Mutating a minibinder against a phage transglycosylase SLT domain-containing protein

The starting design is a 68-residue minibinder whose three helices lie against a largely helical surface of its target, a transglycosylase SLT domain-containing protein from an uncultured Caudovirales phage. All structures here are models, and computation, not measurement, decides whether a mutation strengthens binding, weakens it or leaves it alone.

Target: MTTPLLSLTAMLAAMTPMQRDNAEVVLLMNAIGAVESGLDYKAKGDDGKAVGAWQMHPAAWITANQWRERQGLDPIPRRRWDVPDNQRQIAKAYVMWLKARLFDEGVTKPTAEQVYLCFSMGYSGSKAIGHDMAKAPRAKADAAARVGNIYRELIK

Starting design: SKEEEKEIDELVEEIQEILLGEIKEKKDIFKDTISDIIKDLKRDITQLYDPKEAIKFLKEILKAVKKQ

A model of the two together, with the target as the first chain:
Amino acid sequence: MTTPLLSLTAMLAAMTPMQRDNAEVVLLMNAIGAVESGLDYKAKGDDGKAVGAWQMHPAAWITANQWRERQGLDPIPRRRWDVPDNQRQIAKAYVMWLKARLFDEGVTKPTAEQVYLCFSMGYSGSKAIGHDMAKAPRAKADAAARVGNIYRELIK
Amino acid sequence: SKEEEKEIDELVEEIQEILLGEIKEKKDIFKDTISDIIKDLKRDITQLYDPKEAIKFLKEILKAVKKQ
């Protein structure tokens, strides 16, 4: 008999709103990483420019570090991407930054799919199509749907 | 104190064991995600709270997960 994730749900309910938001970002970023690389912390793509489980390019790594510094955190140099937790903290910062960008334009409760479109196409690219999966390239829309399915399965 | 740090570690470990035990038959992504959430929670509470407050908070979480 399949047991639902009742203990995780109970833990999330006992957290403060800020702690719950952080946990939800971890859930979402791992759904993204699963779709991007199968959470392969050693993956390299795009001639070595995309590194790790989230296949992040140098520009995204820079953006994530700028966000970290605004939050009072030390930047994590990309040359240390070989440490898995460094990838996780950079991916977390980047996803939080995307959610902040969406919040600032009035998307205060973005779906997992909307955040993934921003992750995959860049924030500006996704905004240009209104964050609308129906207007995204089919491969990106399919990946966004998979992210959404995984995310909802994790929180169920 | 060192005693409080040890108690925090023990509470975190117990919470993690309960959650991982509940999902023993699930895909690795569930296990990895639970571990990551717990790791980040521990990091956050030790940075934001004094040890006494962190222990109180972790005991409330443990109580919530045990009720399931």

The binder's L19, I23, F30, I34, I38, I61 and V65 cover a hydrophobic patch around the target's L5, L8 and M11. Binder helix 2 crosses the target's V26, L27 and N30, and its D36, K39, D40 and R43 face a charged patch formed by the target's D85, R88 and K92. Each mutant is made from, and compared with, the best design so far, called the current lead.

1. D36->H is predicted to be harmful. In helix 2, the aspartate hydrogen-bonds to target N30 and forms a salt bridge with target R88. Histidine still rests against R88 but makes neither bond, and binder D32 takes up the link to N30. The loss of a negative charge beside the arginine is the likely cost. The starting design remains the current lead.

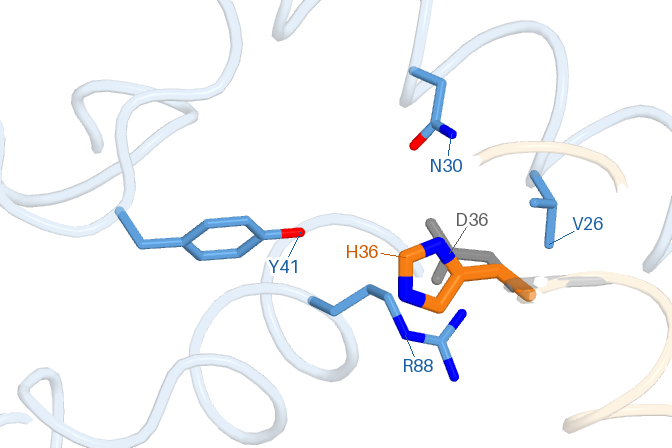
D36->H near target V26, N30 and R88, with the old side chain in gray, the new one in orange and target residues in blue. Each close-up shows one of several predicted models, with close polar atoms joined by dashes; the description keeps to bonds found in a majority of the models.

2. L19->Q is predicted to destabilize the complex severely and is dropped. The leucine, in helix 1, nestles against target S7, L8 and M11, whereas the mutant cannot be placed reliably on the target. A polar amide is probably a poor substitute on so hydrophobic a surface.

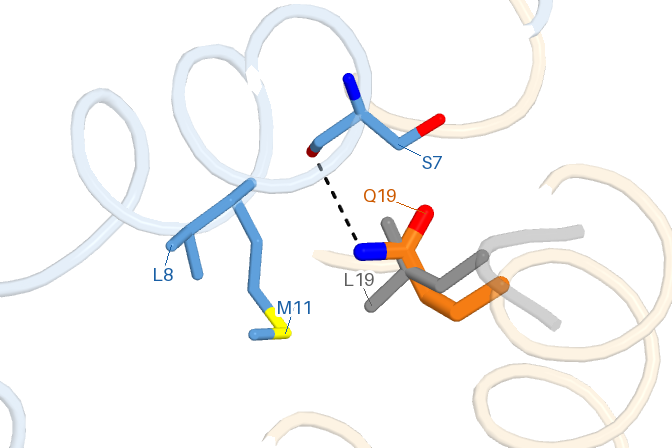
L19->Q beside target S7, L8 and M11.

3. F57->T + A64->M, both in helix 3, is predicted to be very harmful. Phenylalanine lies against target Q19, which threonine only grazes, while methionine reaches target A14 more fully than alanine does. Elsewhere, binder F30 leaves target L5 and binder D40 loses its salt bridge to target R88. The interface seems to shift, but either mutation could be responsible, and neither is kept.

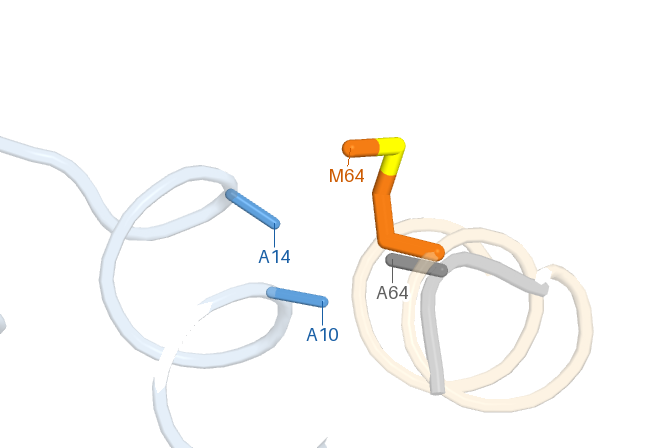
A64->M beside target A10 and A14.

4. For Q68->F, the prediction is strong destabilization. The binder's terminal glutamine touches target L6, S7 and A10. Phenylalanine keeps L6 and A10, but binder D40 again loses its salt bridge to target R88. The bulky ring may nudge the binder out of position. The current lead stands.

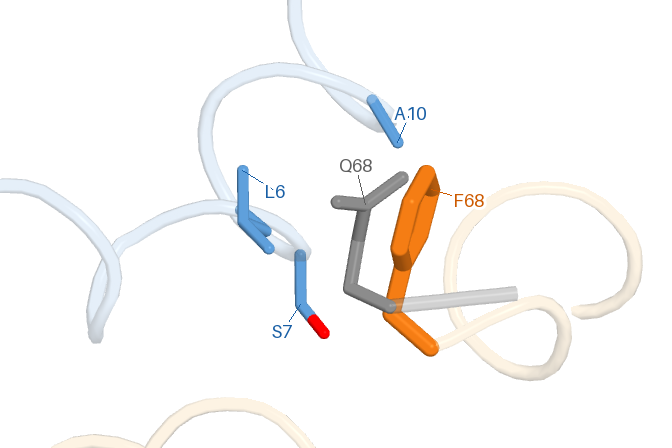
Q68->F beside target L6, S7 and A10.

5. I18->Y + A64->F is predicted to be harmful and is set aside. In helix 1, isoleucine just brushes target S7, and tyrosine finds no lasting contact. At position 64, phenylalanine presses on target A10 and A14, which alanine scarcely reaches. These contacts do not explain the decline, and the two effects cannot be separated.

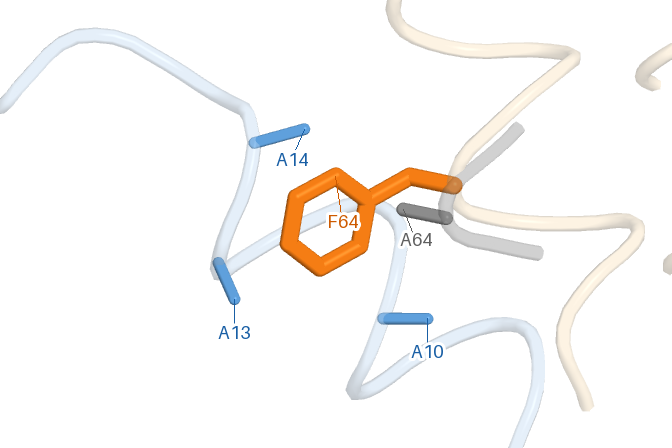
A64->F beside target A10, A13 and A14.

6. R43->A is predicted to stabilize the complex. This helix 2 arginine forms a salt bridge with target D85 but also sits close to the positive charge of target R88. Alanine makes no lasting contact. Relieving the repulsion apparently outweighs losing the bridge, perhaps because binder K39 also pairs with D85. This mutant becomes the current lead.

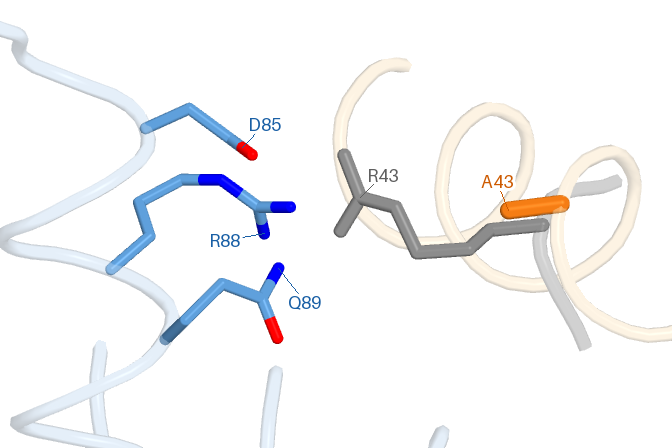
R43->A near target D85, R88 and Q89.

7. Q68->A is predicted to be harmless, though it brings no gain and is not adopted. Alanine keeps the glutamine's contact with target L6 and gives up S7 and A10. Those contacts therefore seem dispensable, which suggests that the trouble with phenylalanine here is its bulk.

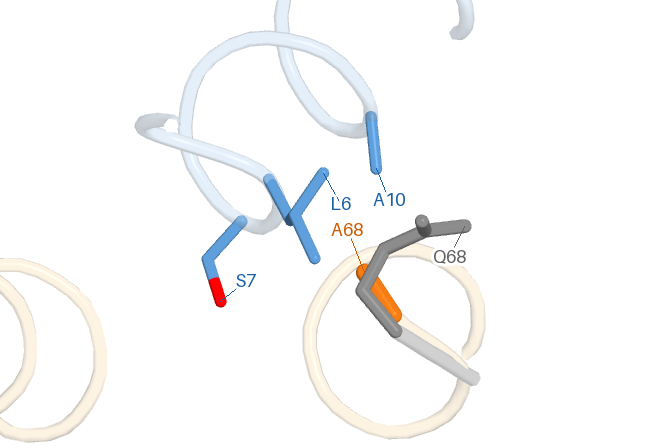
Q68->A beside target L6, S7 and A10.

8. V12->L is predicted to be neutral. Neither side chain at this helix 1 position keeps a contact with the target, so an extra carbon has little to offer, although binder E22 now touches target L6. The current lead retains valine.

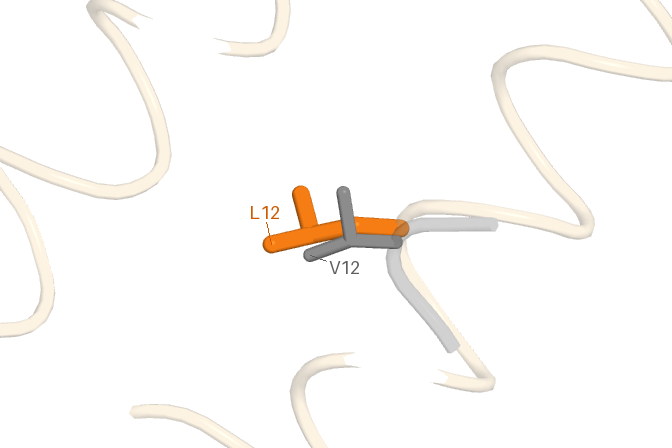
V12->L, with no target residue close enough to be drawn.

9. The pair E22->K + I23->A, at the end of helix 1, is predicted to be helpful. Glutamate lies against target L5 and S7 and hydrogen-bonds to the backbone of target L6 and S7; lysine simply hydrogen-bonds to S7. Alanine largely withdraws from the isoleucine's contact with L5. Elsewhere, binder K26 gains a hydrogen bond to the backbone of target T3, binder Y49 gains one to target Q19, and binder I61 meets target A14, while binder F30 leaves target E153. The binder may settle more comfortably as a whole, though neither mutation can be credited alone. Both join R43->A in the current lead.

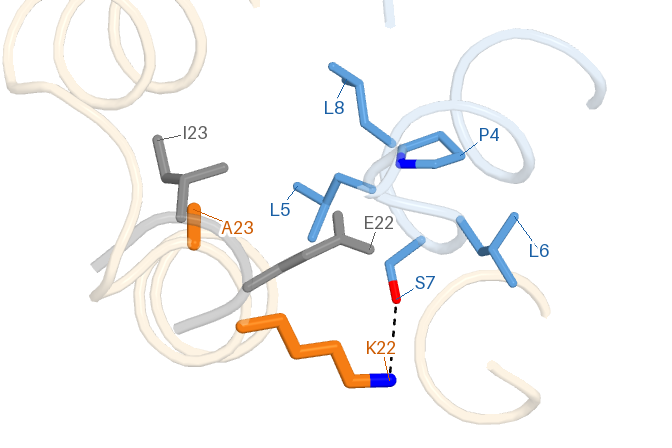
E22->K + I23->A beside target residues P4 through L8.

10. F30->M + D36->H is predicted to destabilize the complex greatly. In helix 2, phenylalanine spans target L5, L8 and L154, but methionine misses L8, as binder L19 now does too. Histidine replaces the aspartate's salt bridge to target R88 with a hydrogen bond and lets go of target N30. Binder D32 engages both, but binder K27 loses its salt bridge to target E153. Weakening of both the hydrophobic and the charged contacts may explain the result, and the pair is discarded.

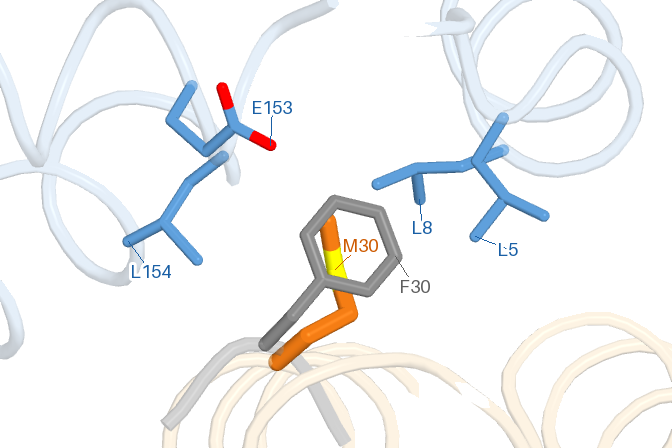
F30->M beside target L5, L8, E153 and L154.

11. L19->Y + D40->W is predicted to be highly harmful and is not kept. Tyrosine retains the leucine's contacts with target L8 and M11, adds L6 and hydrogen-bonds to the backbone of S7. In helix 2, the aspartate, though close to the like charge of target D85, forms salt bridges with target R88 and K92 and a hydrogen bond with Q89. Tryptophan abandons these to lie on target M15, Q19, N22 and A23. Binder K22, K26 and K27 also lose their polar links. The new aromatic packing apparently cannot repay these losses.

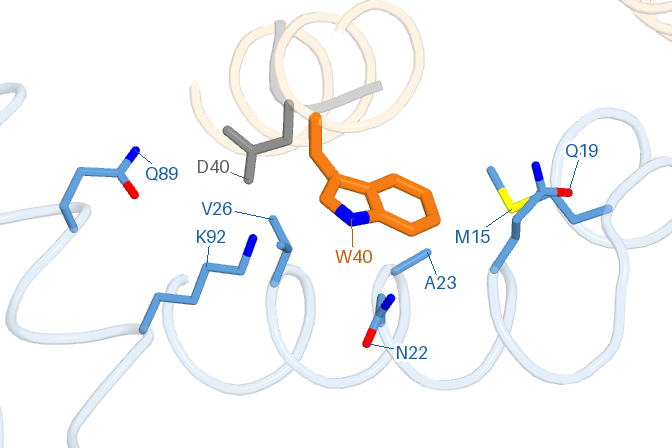
D40->W among target M15, Q19, N22, A23, R88's neighbor Q89, and K92.

12. With A23->V + L41->I, the complex is predicted to be much less stable, and the current lead is unchanged. The alanine only skims target L5, while the helix 2 leucine rests on target M15 and Q19. No dependable binding arrangement emerges for the mutant. Both new side chains branch next to the backbone, which can strain a helix or alter packing, but the cause is unresolved.

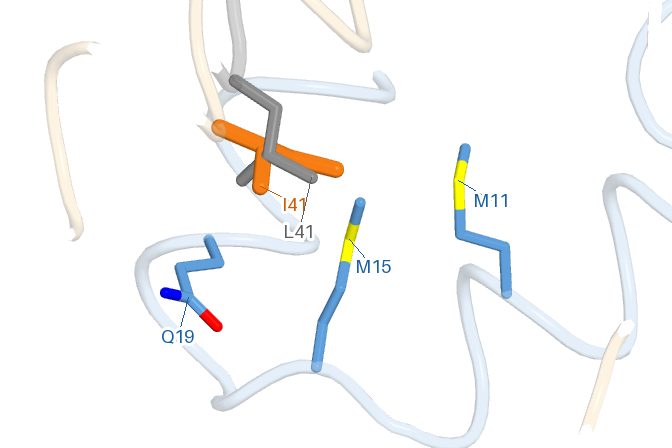
L41->I beside target M11, M15 and Q19.

13. F30->A + F57->W is predicted to be severely harmful and is rejected. F30 covers target L5, L8 and L154, whereas F57 in the current lead only brushes target A14, M15 and Q19. The mutant has no well-defined position on the target. Alanine could leave a hollow among the leucines, and tryptophan could crowd its surroundings.

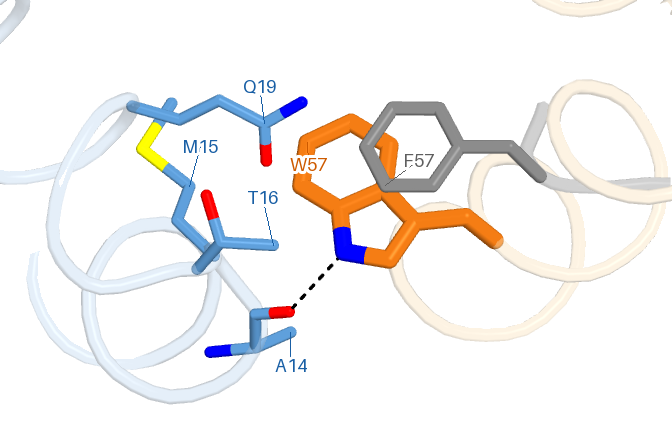
F57->W near target A14, M15, T16 and Q19.

14. A large destabilization is predicted for D36->N + F57->M. Asparagine resembles aspartate in shape but has no charge; it still touches target R88 but loses the salt bridge and the hydrogen bond to target N30. Methionine, like the phenylalanine, makes only glancing contact around target Q19. Binder L19, K26 and K27 also lose their contacts with target L8, T3 and E153, respectively. The missing charge plausibly contributes, though methionine may share the blame. Neither is carried forward.

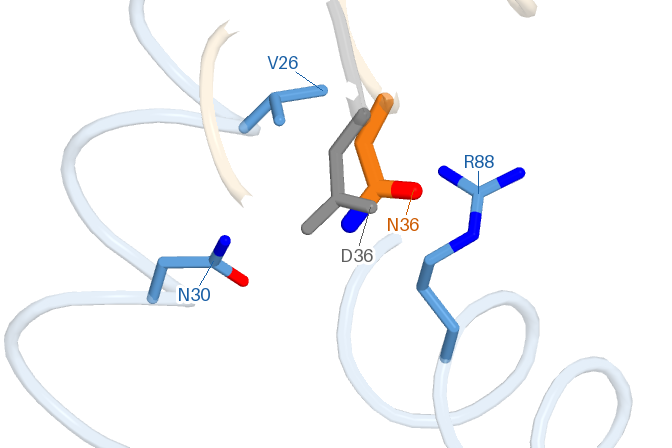
D36->N near target V26, N30 and R88.

15. D36->H, now made alone in the current lead, is predicted to be harmful. Histidine hydrogen-bonds to target R88, but the aspartate's salt bridge and its bond to target N30 are gone. Binder D32 engages both residues, apparently without making up the difference, and binder L19 slips off target L8. Aspartate stays. The milder decline suggests that F30->M adds harm of its own in mutant 10.

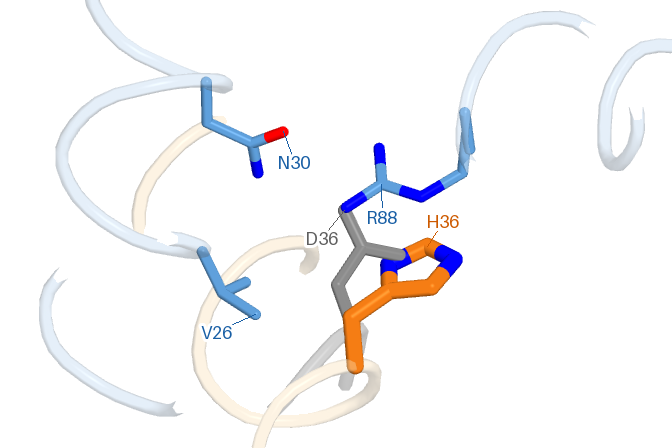
D36->H in the current lead, near target V26, N30 and R88.

16. K27->N + D40->Q is predicted to destabilize the complex sharply and is dropped. K27, in the loop before helix 2, forms a salt bridge with target E153, and D40 pairs with target R88 and K92. Neutral amides cannot form these bridges, and the mutant cannot be positioned with confidence. Lost charge pairing at separate sites is a reasonable explanation, although each mutation's share is unknown.

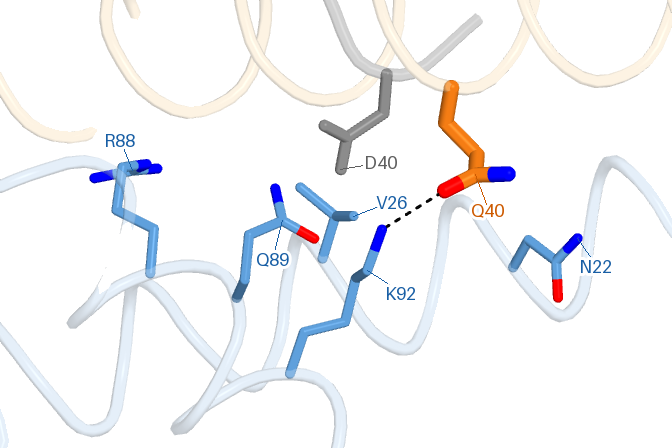
D40->Q near target N22, V26, R88, Q89 and K92.

The best design is mutant 9, which carries E22->K + I23->A + R43->A. Its interface is modelled with confidence, and it is predicted to bind far better than the starting design.

Final design: SKEEEKEIDELVEEIQEILLGKAKEKKDIFKDTISDIIKDLKADITQLYDPKEAIKFLKEILKAVKKQ

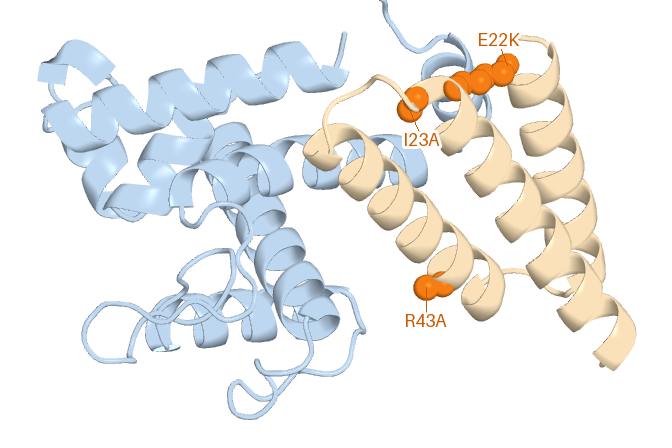
The final complex, with the target in pale blue, the binder in pale orange and the side chains that differ from the start as orange spheres.

Against this target, the predictions favor hydrophobic coverage of its L5, L8, M11 and L154, with leucine at binder position 19 and, on less direct evidence, phenylalanine at 30. Binder I37, I38, L41, I61 and V65 extend the nonpolar surface, though none is tested alone. Facing the target's N30, R88 and K92, the predictions favor aspartate at binder position 36 and probably at 40, with a small, uncharged residue at 43. Binder K27 and K39 complement the target's E153 and D85, and lysine at 22 with alanine at 23 is favored as a pair.

The predictions argue against a polar amide at binder position 19, removal of the negative charge at 36, arginine at 43 and a bulky ring at 68. Enlarging position 64 or replacing F57 fares poorly too, but only ever alongside a second mutation.